# Reading a minibinder interface on a SpoU-type methyltransferase

A histidine on a loop, flanked by a proline and an aspartate, is the landmark of this site, with a patch of phenylalanines nearby. The target is a bacterial protein containing a SpoU-type tRNA/rRNA methyltransferase domain, and the binder is an 81-residue helical miniprotein.

Target sequence: MRGYFGIGIENGKTIANIGTLWRSAHNLGAAFIFTVGQRYKYQSSDNTKAWRSIPLFQFGNFDDFYGNLPHDCQLIGVEYPHPKARPLPDFVHPERAVYLLGAEDHGLSRKALDKCHHIIMIPGSKLDQSLNVSVAGSIIMYDRVIA

Starting binder: SDDDEIEEVKKEFESIMRELINNYGLTPIELILFARSKTDEWYPELVRILKSLGFSEAEIIEAKGLVIELRKFYKELEAAQ

Structure prediction before any mutation:
């Protein structure tokens, strides 16, 4: 298997963010999407199949998620401010990548941050306001696609 | 019936998944990626992972057979949608 990426949200609070991220992930070539903590309840509209062509994995906690990762991937957290956060434009995406997004009001858990191989951030002109998590995920995936 | 056949395929798929996880230490995500792969590129990755986990060549050949069956059943489930 040559290169892949997955993307997901830790402790996301809004079901709409998962559905939106899932559609973007499908269109941008992700191999899978996932949740950690909060369970996504499947919607009737999800049965139309287009974005459901990639699998969703749901994990009850970070330890279960981390233990179920592919053996050959690198875990990339999205967090700002953080002393190790690298700007997305300067980041070289690993061949086998798993992107982990945090909840908008809490960010990533300490446990998740401690296990990330890399931490990145999306620079902007107004860094005092966070992006919607599904928008942030879409920007990261597009940056990988054009790299 | 078609529903009974689909349910039997699902049970076989889940049984093979459990065997690969429990007996070979593979993870659900990588197994689904192997099942969905459109090429034979999953096999070199399976070999690399199982060697790093300490499995013998004979055990890796056995796991290969299980992944081939996993891929067959995955395709049948995909076609039934």
């Amino acid at each position: 298997m040559r290169g892949y990426f997955g993307i997901g949200i830790e402790n996301g609070k809004t079901i709409a963010n998962i559905g939106t991220l899932w559609r973007s992930a499908h269109n941008l070539g992700a191999a899978f999407i996932f949740t950690v903590g909060q369970r996504y309840k499947y919607q009737s509209s999800d049965n139309t199949k287009a974005w459901r062509s990639i699998p969703l994995f749901q994990f009850g906690n970070f330890d279960d998620f981390y233990g179920n990762l592919p053996h050959d991937c690198q875990l990339i957290g999205v967090e700002y401010p953080h002393p190790k956060a690298r700007p997305l434009p300067d980041f070289v995406h690993p061949e086998r990548a798993v992107y982990l997004l945090g909840a908008e009001d809490h960010g990533l858990s300490r446990k998740a941050l401690d296990k990330c191989h890399h931490i990145i951030m999306i620079p902007g002109s107004k860094l005092d306001q966070s992006l919607n998590v599904s928008v942030a995920g879409s920007i990261i995936m597009y940056d990988r696609v054009i790299a | 019936s078609d529903d009974d056949e689909i349910e039997e395929v699902k049970k076989e798929f889940e049984s093979i998944m459990r065997e690969l996880i429990n007996n070979y230490g593979l993870t659900p995500i990588e197994l689904i990626l192997f099942a969905r792969s459109k090429t034979d590129e999953w096999y070199p990755e399976l070999v690399r992972i199982l060697k790093s986990l300490g499995f013998s060549e004979a055990e890796i050949i056995e796991a290969k057979g299980l992944v081939i069956e996993l891929r067959k059943f995955y395709k049948e489930l995909e076609a039934a949608q």

All structures here are computed, and every gain or loss in binding is a prediction that no measurement has confirmed.

The binder's second helix lies against target Phe32, Pro55, Phe57, Phe59, Pro70 and His71. Its third helix also meets target His71, along with Asp72, Arg96 and the target's N-terminus. Each mutant is built on the current lead, the best design so far, and compared with it. We begin from the starting binder.

## 1. I49S

Problem: Binder Ile49, in the third helix, packs against target His71. What happens when I49S puts a small, polar side chain there?

Solution: The calculation strongly disfavors it. Ser49 hydrogen-bonds to target Arg96 but leaves His71, and binder Glu30 loses its bond to the His71 backbone. The new polar contact probably cannot repay the lost support around the histidine.

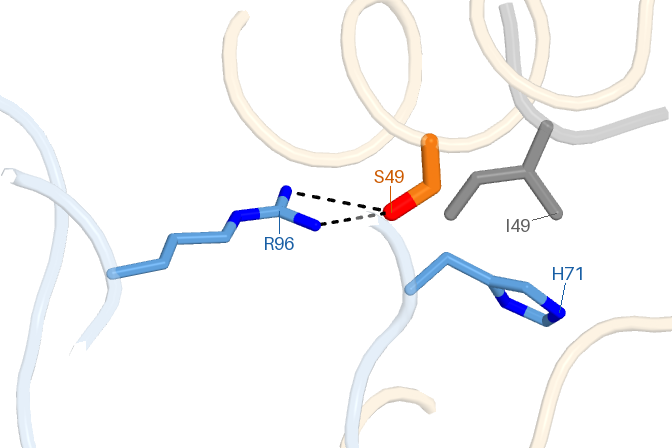
I49S near target His71 and Arg96, with the old side chain gray, the new one orange and target residues blue. Only one of the repeated predictions is pictured each time, with dashes for its possible hydrogen bonds; the description keeps to bonds found in a majority of the models.

## 2. K72A

Problem: Binder Lys72, in the fourth helix, makes no lasting contact with the target. Does K72A matter?

Solution: It is favored by the calculation and becomes the current lead. Ala72 does not reach the target either, and binder Glu41 stops packing on target Arg2, so the contacts do not explain the gain. Alanine's preference for helices may help.

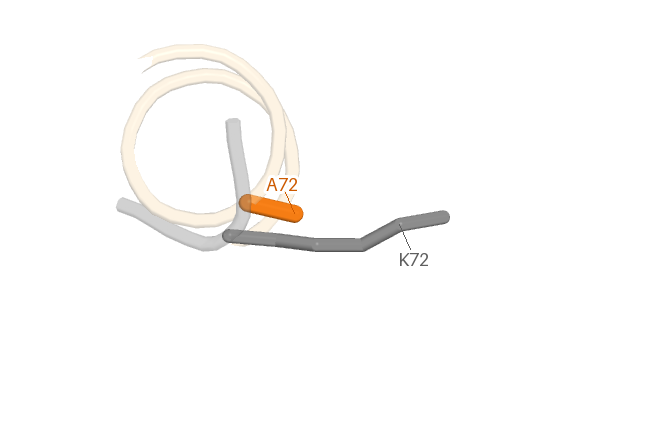
K72A, with no target residue close enough to draw.

## 3. F73K

Problem: Neighboring binder Phe73 also stays clear of the target. How does F73K, trading an aromatic ring for a charge, fare?

Solution: The calculation is essentially indifferent, and the mutation is not kept. Lys73 finds no steady partner on the target, which is probably why so large a chemical change registers so little.

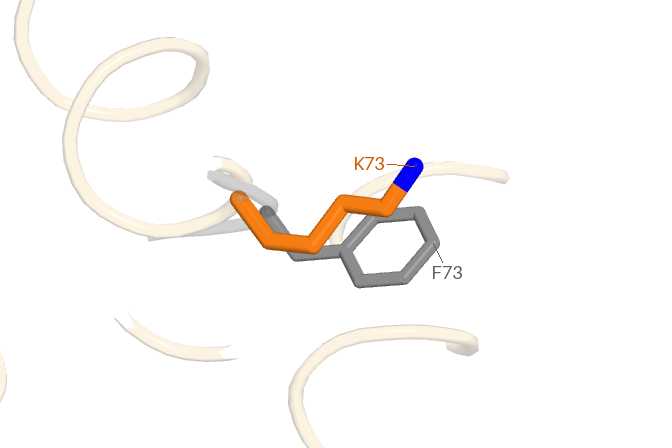
F73K, with no target residue within drawing range.

## 4. L26I + E30A

Problem: Binder Leu26, in a loop, only grazes target His71. Binder Glu30, in the second helix, packs on target Pro70 and His71 and hydrogen-bonds to the histidine's backbone and side chain. What follows from L26I + E30A?

Solution: The pair is heavily disfavored, and no reliable binding arrangement emerges. Alanine cannot make the glutamate's side-chain hydrogen bonds, a plausible cause, though L26I may share responsibility.

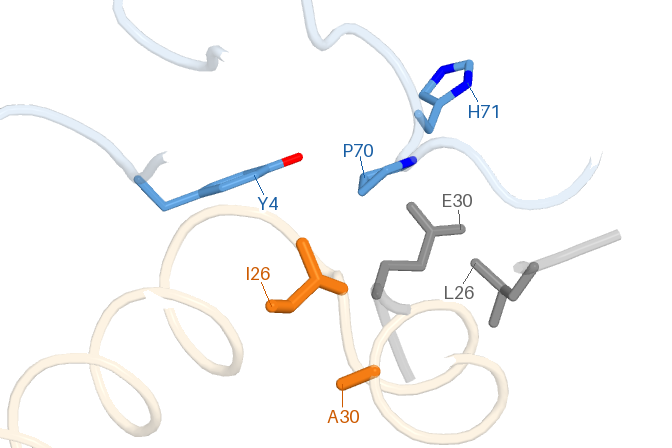
L26I + E30A beside target Tyr4, Pro70 and His71.

## 5. E30D + R48E

Problem: E30D shortens the binder glutamate that holds target His71. R48E reverses the charge of binder Arg48, in the third helix, which forms a salt bridge with target Asp72 while lying near the like-charged Arg96. What is their joint effect?

Solution: The calculation comes down strongly against it. The binder shifts, with Asp30 keeping the packing and the backbone bond but missing the His71 side-chain bond. Glu48 has no steady contact, and binder Ile49 comes off the histidine. Shorter reach and a broken salt bridge could both contribute.

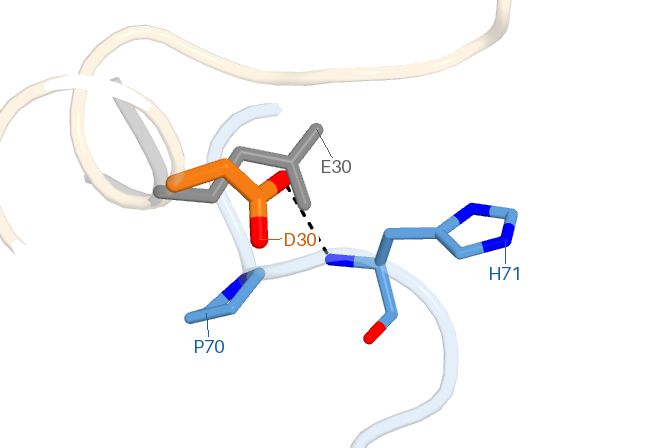
E30D, one mutation of the pair, with target Pro70 and His71.

## 6. R36H + S37D

Problem: Binder Arg36, at the end of the second helix, hydrogen-bonds to the backbone of target Ser53 and rests on Pro55. Binder Ser37, in the following loop, just brushes target Met1. Where does R36H + S37D take us?

Solution: To a strongly disfavored mutant that the calculation cannot place with confidence. Histidine may be too short to replace arginine's bond, or the added negative charge may be unwelcome. The pair does not tell us which.

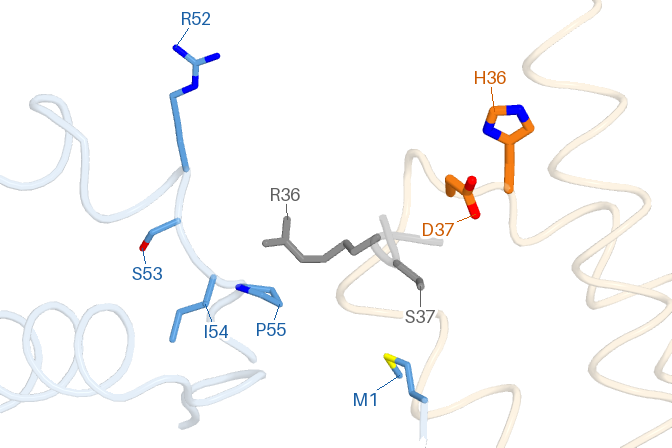
R36H + S37D laid onto the earlier design's pose, near target Met1, Ser53 and Pro55.

## 7. E41S

Problem: Binder Glu41, early in the third helix, packs against target Met1. What does the shorter serine of E41S do?

Solution: This mutant is sharply disfavored, and its position on the target becomes uncertain. Serine may offer the methionine too little surface, although that modest contact hardly explains so large an effect.

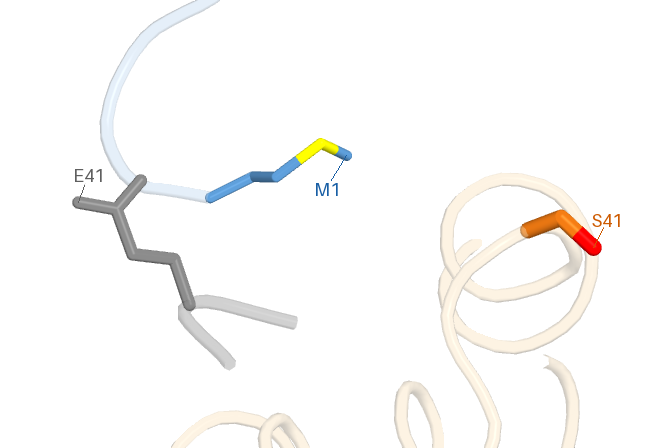
E41S overlaid on the earlier design's pose, beside target Met1.

## 8. L53V

Problem: Binder Leu53, a turn beyond Ile49, also leans on target His71. How does L53V, still hydrophobic but smaller, compare?

Solution: The calculation disfavors it. Val53 has no steady contact with the target, so the likely explanation is reach: valine is a carbon shorter and falls short of the histidine.

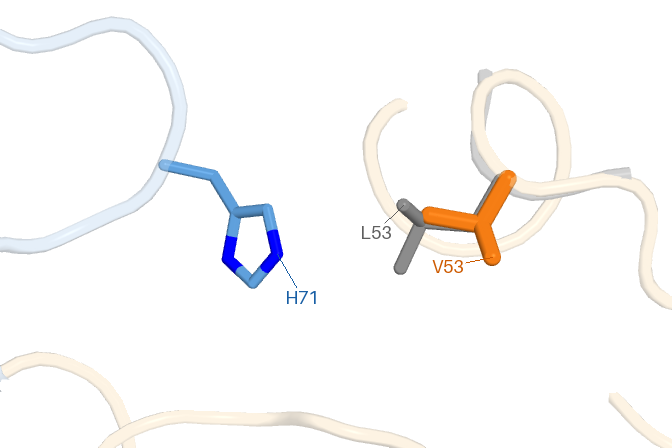
L53V next to target His71.

## 9. E30L

Problem: Binder Glu30 both packs against the target's Pro70–His71 loop and hydrogen-bonds to it. What if E30L alone supplies a nonpolar side chain of similar size?

Solution: It is strongly disfavored, with no dependable model of the complex. Leucine offers bulk but no side-chain hydrogen bonds. Together with the alanine and aspartate mutants, this suggests the position needs both glutamate's polar tip and its length.

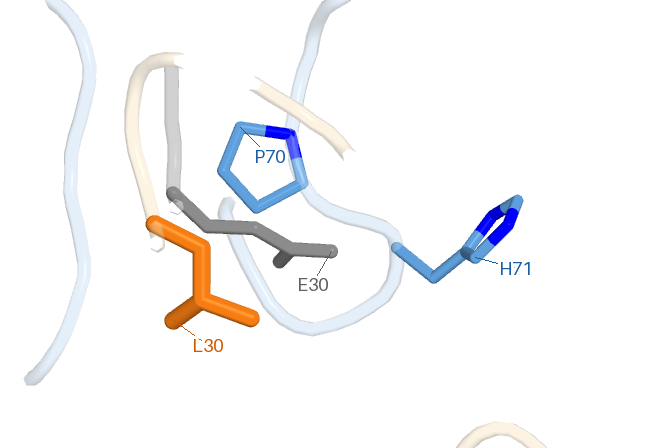
E30L with target Pro70 and His71.

## 10. L33F

Problem: Binder Leu33, in the second helix, nestles among target Met1, Tyr4, Ala31 and Phe32. How does L33F, bringing an aromatic ring to aromatic neighbors, turn out?

Solution: The calculation disfavors it by a wide margin and settles on no trustworthy pose. The space may already be filled by leucine, leaving no room for a larger, rigid ring.

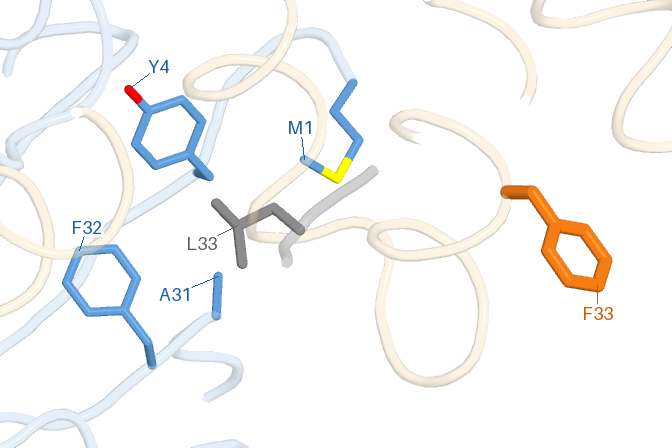
L33F placed on the earlier design's pose, among target Met1, Tyr4, Ala31 and Phe32.

## 11. I49L

Problem: Return to binder Ile49 and its packing against target His71. I49L keeps the size and hydrophobicity but moves the branch point. Does the calculation notice?

Solution: It does, and strongly disfavors the mutant. Leu49 still packs on His71, so the contacts leave the drop unexplained. Since serine also fares badly, isoleucine's particular shape may be what counts.

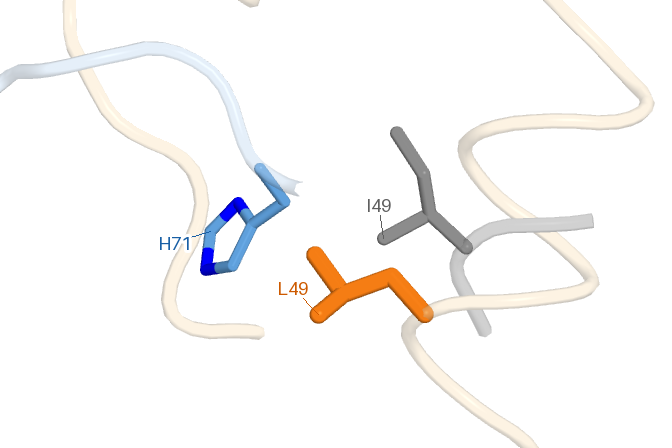
I49L alongside target His71.

## 12. E41S + R48K

Problem: Binder Glu41 touches target Met1, and binder Arg48 pairs with target Asp72. E41S + R48K shortens both side chains while keeping the positive charge at 48. What results?

Solution: The combination is disfavored. Neither new residue holds a steady contact, and binder Glu30 and Glu45 now lie near the like-charged target Asp72, which may cost something. Oddly, the penalty is milder than for E41S alone, so the severity of that earlier result deserves caution.

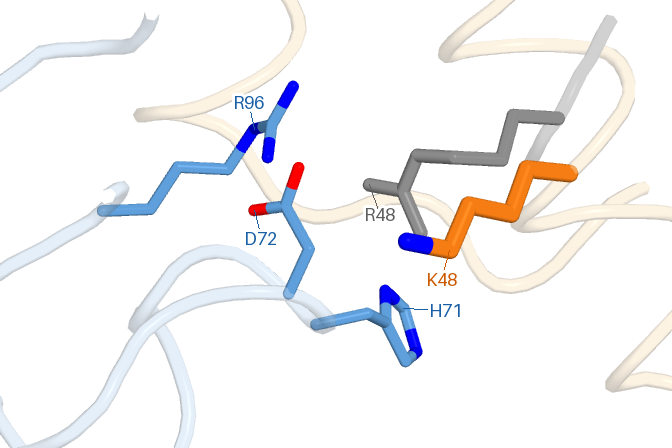
R48K from the paired mutant, with target His71, Asp72 and Arg96.

## 13. I29M

Problem: Binder Ile29, in the second helix, sits against target Phe32, Phe57, Phe59 and Pro70. What does the longer, more flexible side chain of I29M bring?

Solution: A mutant strongly disfavored by the calculation. Met29 keeps those partners and adds target Phe65 and Leu69, while binder Leu33 loses target Ala31. Touching more residues need not mean fitting better: methionine may disturb the helix's seating or pay for its flexibility.

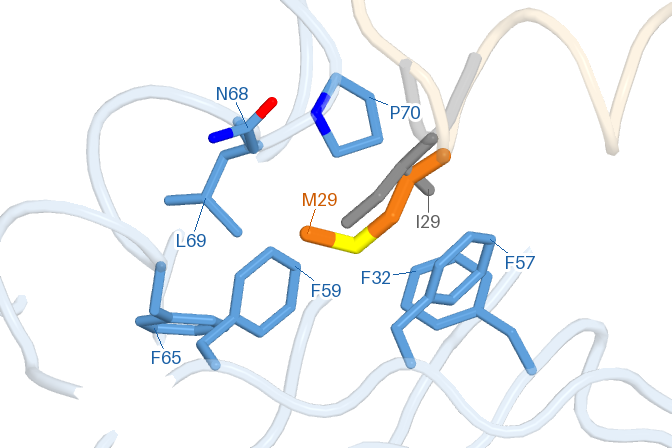
I29M among target Phe32, Phe57, Phe59, Phe65, Leu69 and Pro70.

## 14. R48K

Problem: Now take R48K by itself. Binder Arg48 bridges to target Asp72, close to target Arg96. Is lysine an equivalent positive charge?

Solution: No, the calculation disfavors it. Lys48 loses the salt bridge yet remains near Arg96, and binder Glu45 ends up close to target Asp72. Arginine's length and broad guanidinium group probably allow a pairing that lysine misses.

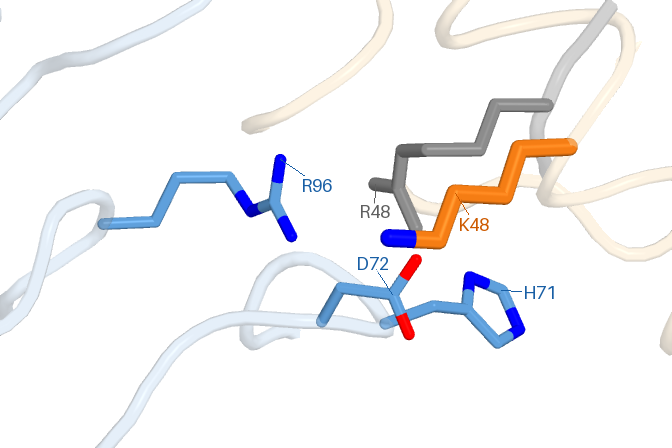
R48K near target His71, Asp72 and Arg96.

## 15. F34Y + L53A

Problem: Binder Phe34, in the second helix, makes glancing contact with target Met1, while binder Leu53 packs on target His71. What is the balance of F34Y + L53A?

Solution: The balance is heavily unfavorable in the calculation. Tyr34 packs on Met1, but Ala53 no longer holds contact with the target. The loss at 53 echoes the valine mutant and is a likely contributor, though the tyrosine cannot be cleared.

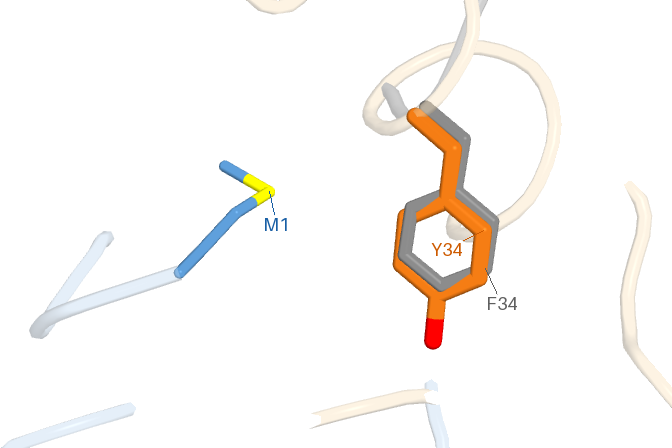
F34Y, one mutation of the pair, beside target Met1.

## 16. P28K + E76I

Problem: Binder Pro28 opens the second helix and packs on target Asn68. Binder Glu76, in the fourth helix, has no steady target contact. How does P28K + E76I fare?

Solution: The calculation favors it, and it becomes the current lead, carrying K72A along. Lys28 packs on target Phe57, while Ile76 stays off the interface. Lysine's long hydrocarbon stem may suit the aromatic face, but neither mutation is tested alone, so the credit belongs to the pair.

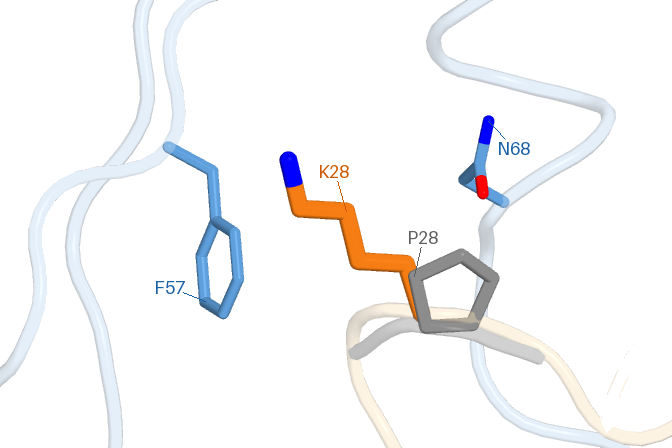
P28K from the paired mutant, with target Phe57 and Asn68.

## 17. R48S

Problem: In the current lead, binder Arg48 packs on target Asp72 and forms a salt bridge with it, still near target Arg96. R48S removes attraction and repulsion together. Which weighs more?

Solution: The mutant is disfavored, so apparently the attraction. Ser48 makes no steady contact, and binder Glu45 again lies near target Asp72. As with lysine, losing the salt bridge is the likely cost.

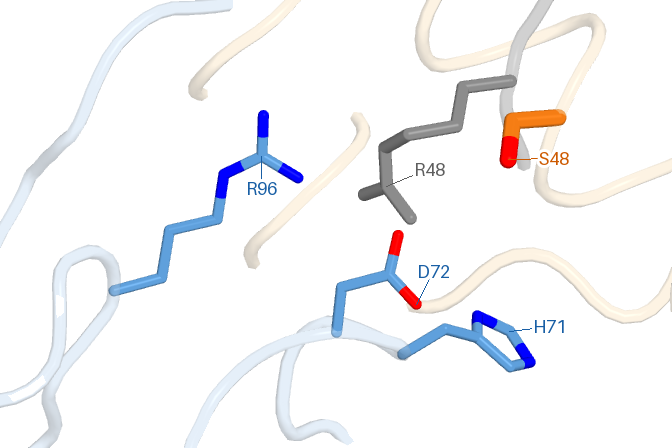
R48S with target His71, Asp72 and Arg96.

## 18. I29V

Problem: Binder Ile29 now touches target Phe32, Phe57, Phe59, Asn68 and Pro70. What happens when I29V trims one carbon?

Solution: The calculation rates it about level with the current lead, which stays in place. Val29 gives up Phe59 and keeps the other partners. Set beside methionine, this suggests that a compact, β-branched shape matters more here than reach.

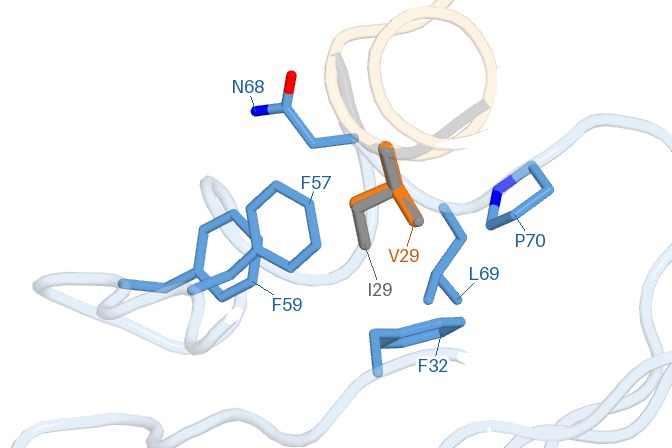
I29V among target Phe32, Phe57, Phe59, Asn68, Leu69 and Pro70.

## What this target wants

The best design overall carries P28K + K72A + E76I. It is favored over the starting binder, and its interface is modelled with confidence.

Final binder: SDDDEIEEVKKEFESIMRELINNYGLTKIELILFARSKTDEWYPELVRILKSLGFSEAEIIEAKGLVIELRAFYKILEAAQ

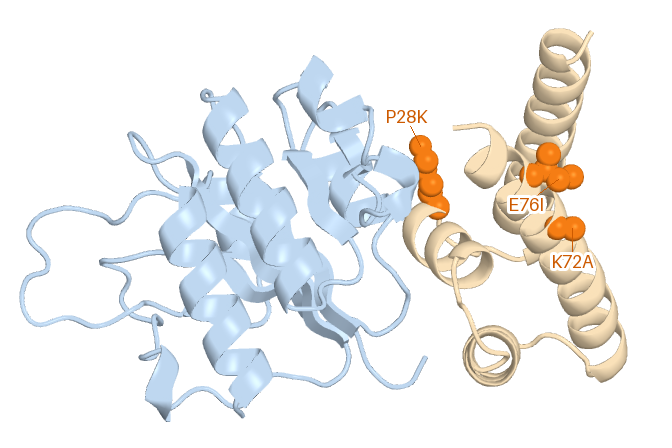
The final complex, with the target pale blue, the binder pale orange and the side chains that differ from the start as orange spheres.

The predictions favor a binder that surrounds target His71. That means glutamate at binder position 30 to hydrogen-bond to it, with isoleucine at 49 and leucine at 53 to pack against it. On the target's aromatic patch, they favor a compact, branched residue at binder position 29, isoleucine or valine, and leucine at 33.

Around this core, the predictions prefer arginine at binder position 48 to pair with target Asp72 and, less certainly, glutamate at 41 by the target's N-terminus. Binder Arg36, bonded to the backbone of target Ser53, seems worth keeping, though it is changed only in a pair. Binder Thr27 bonds to the backbone of target Asn68 and Leu69, and binder Glu45 pairs with target Arg96, but neither is tested.

The predictions argue against shortening the side chains around target His71, enlarging those on the aromatic patch, or assuming that lysine can replace arginine and leucine can replace isoleucine. The favored changes lie at the interface's edge and away from it: lysine at binder position 28 together with isoleucine at 76, and alanine at 72.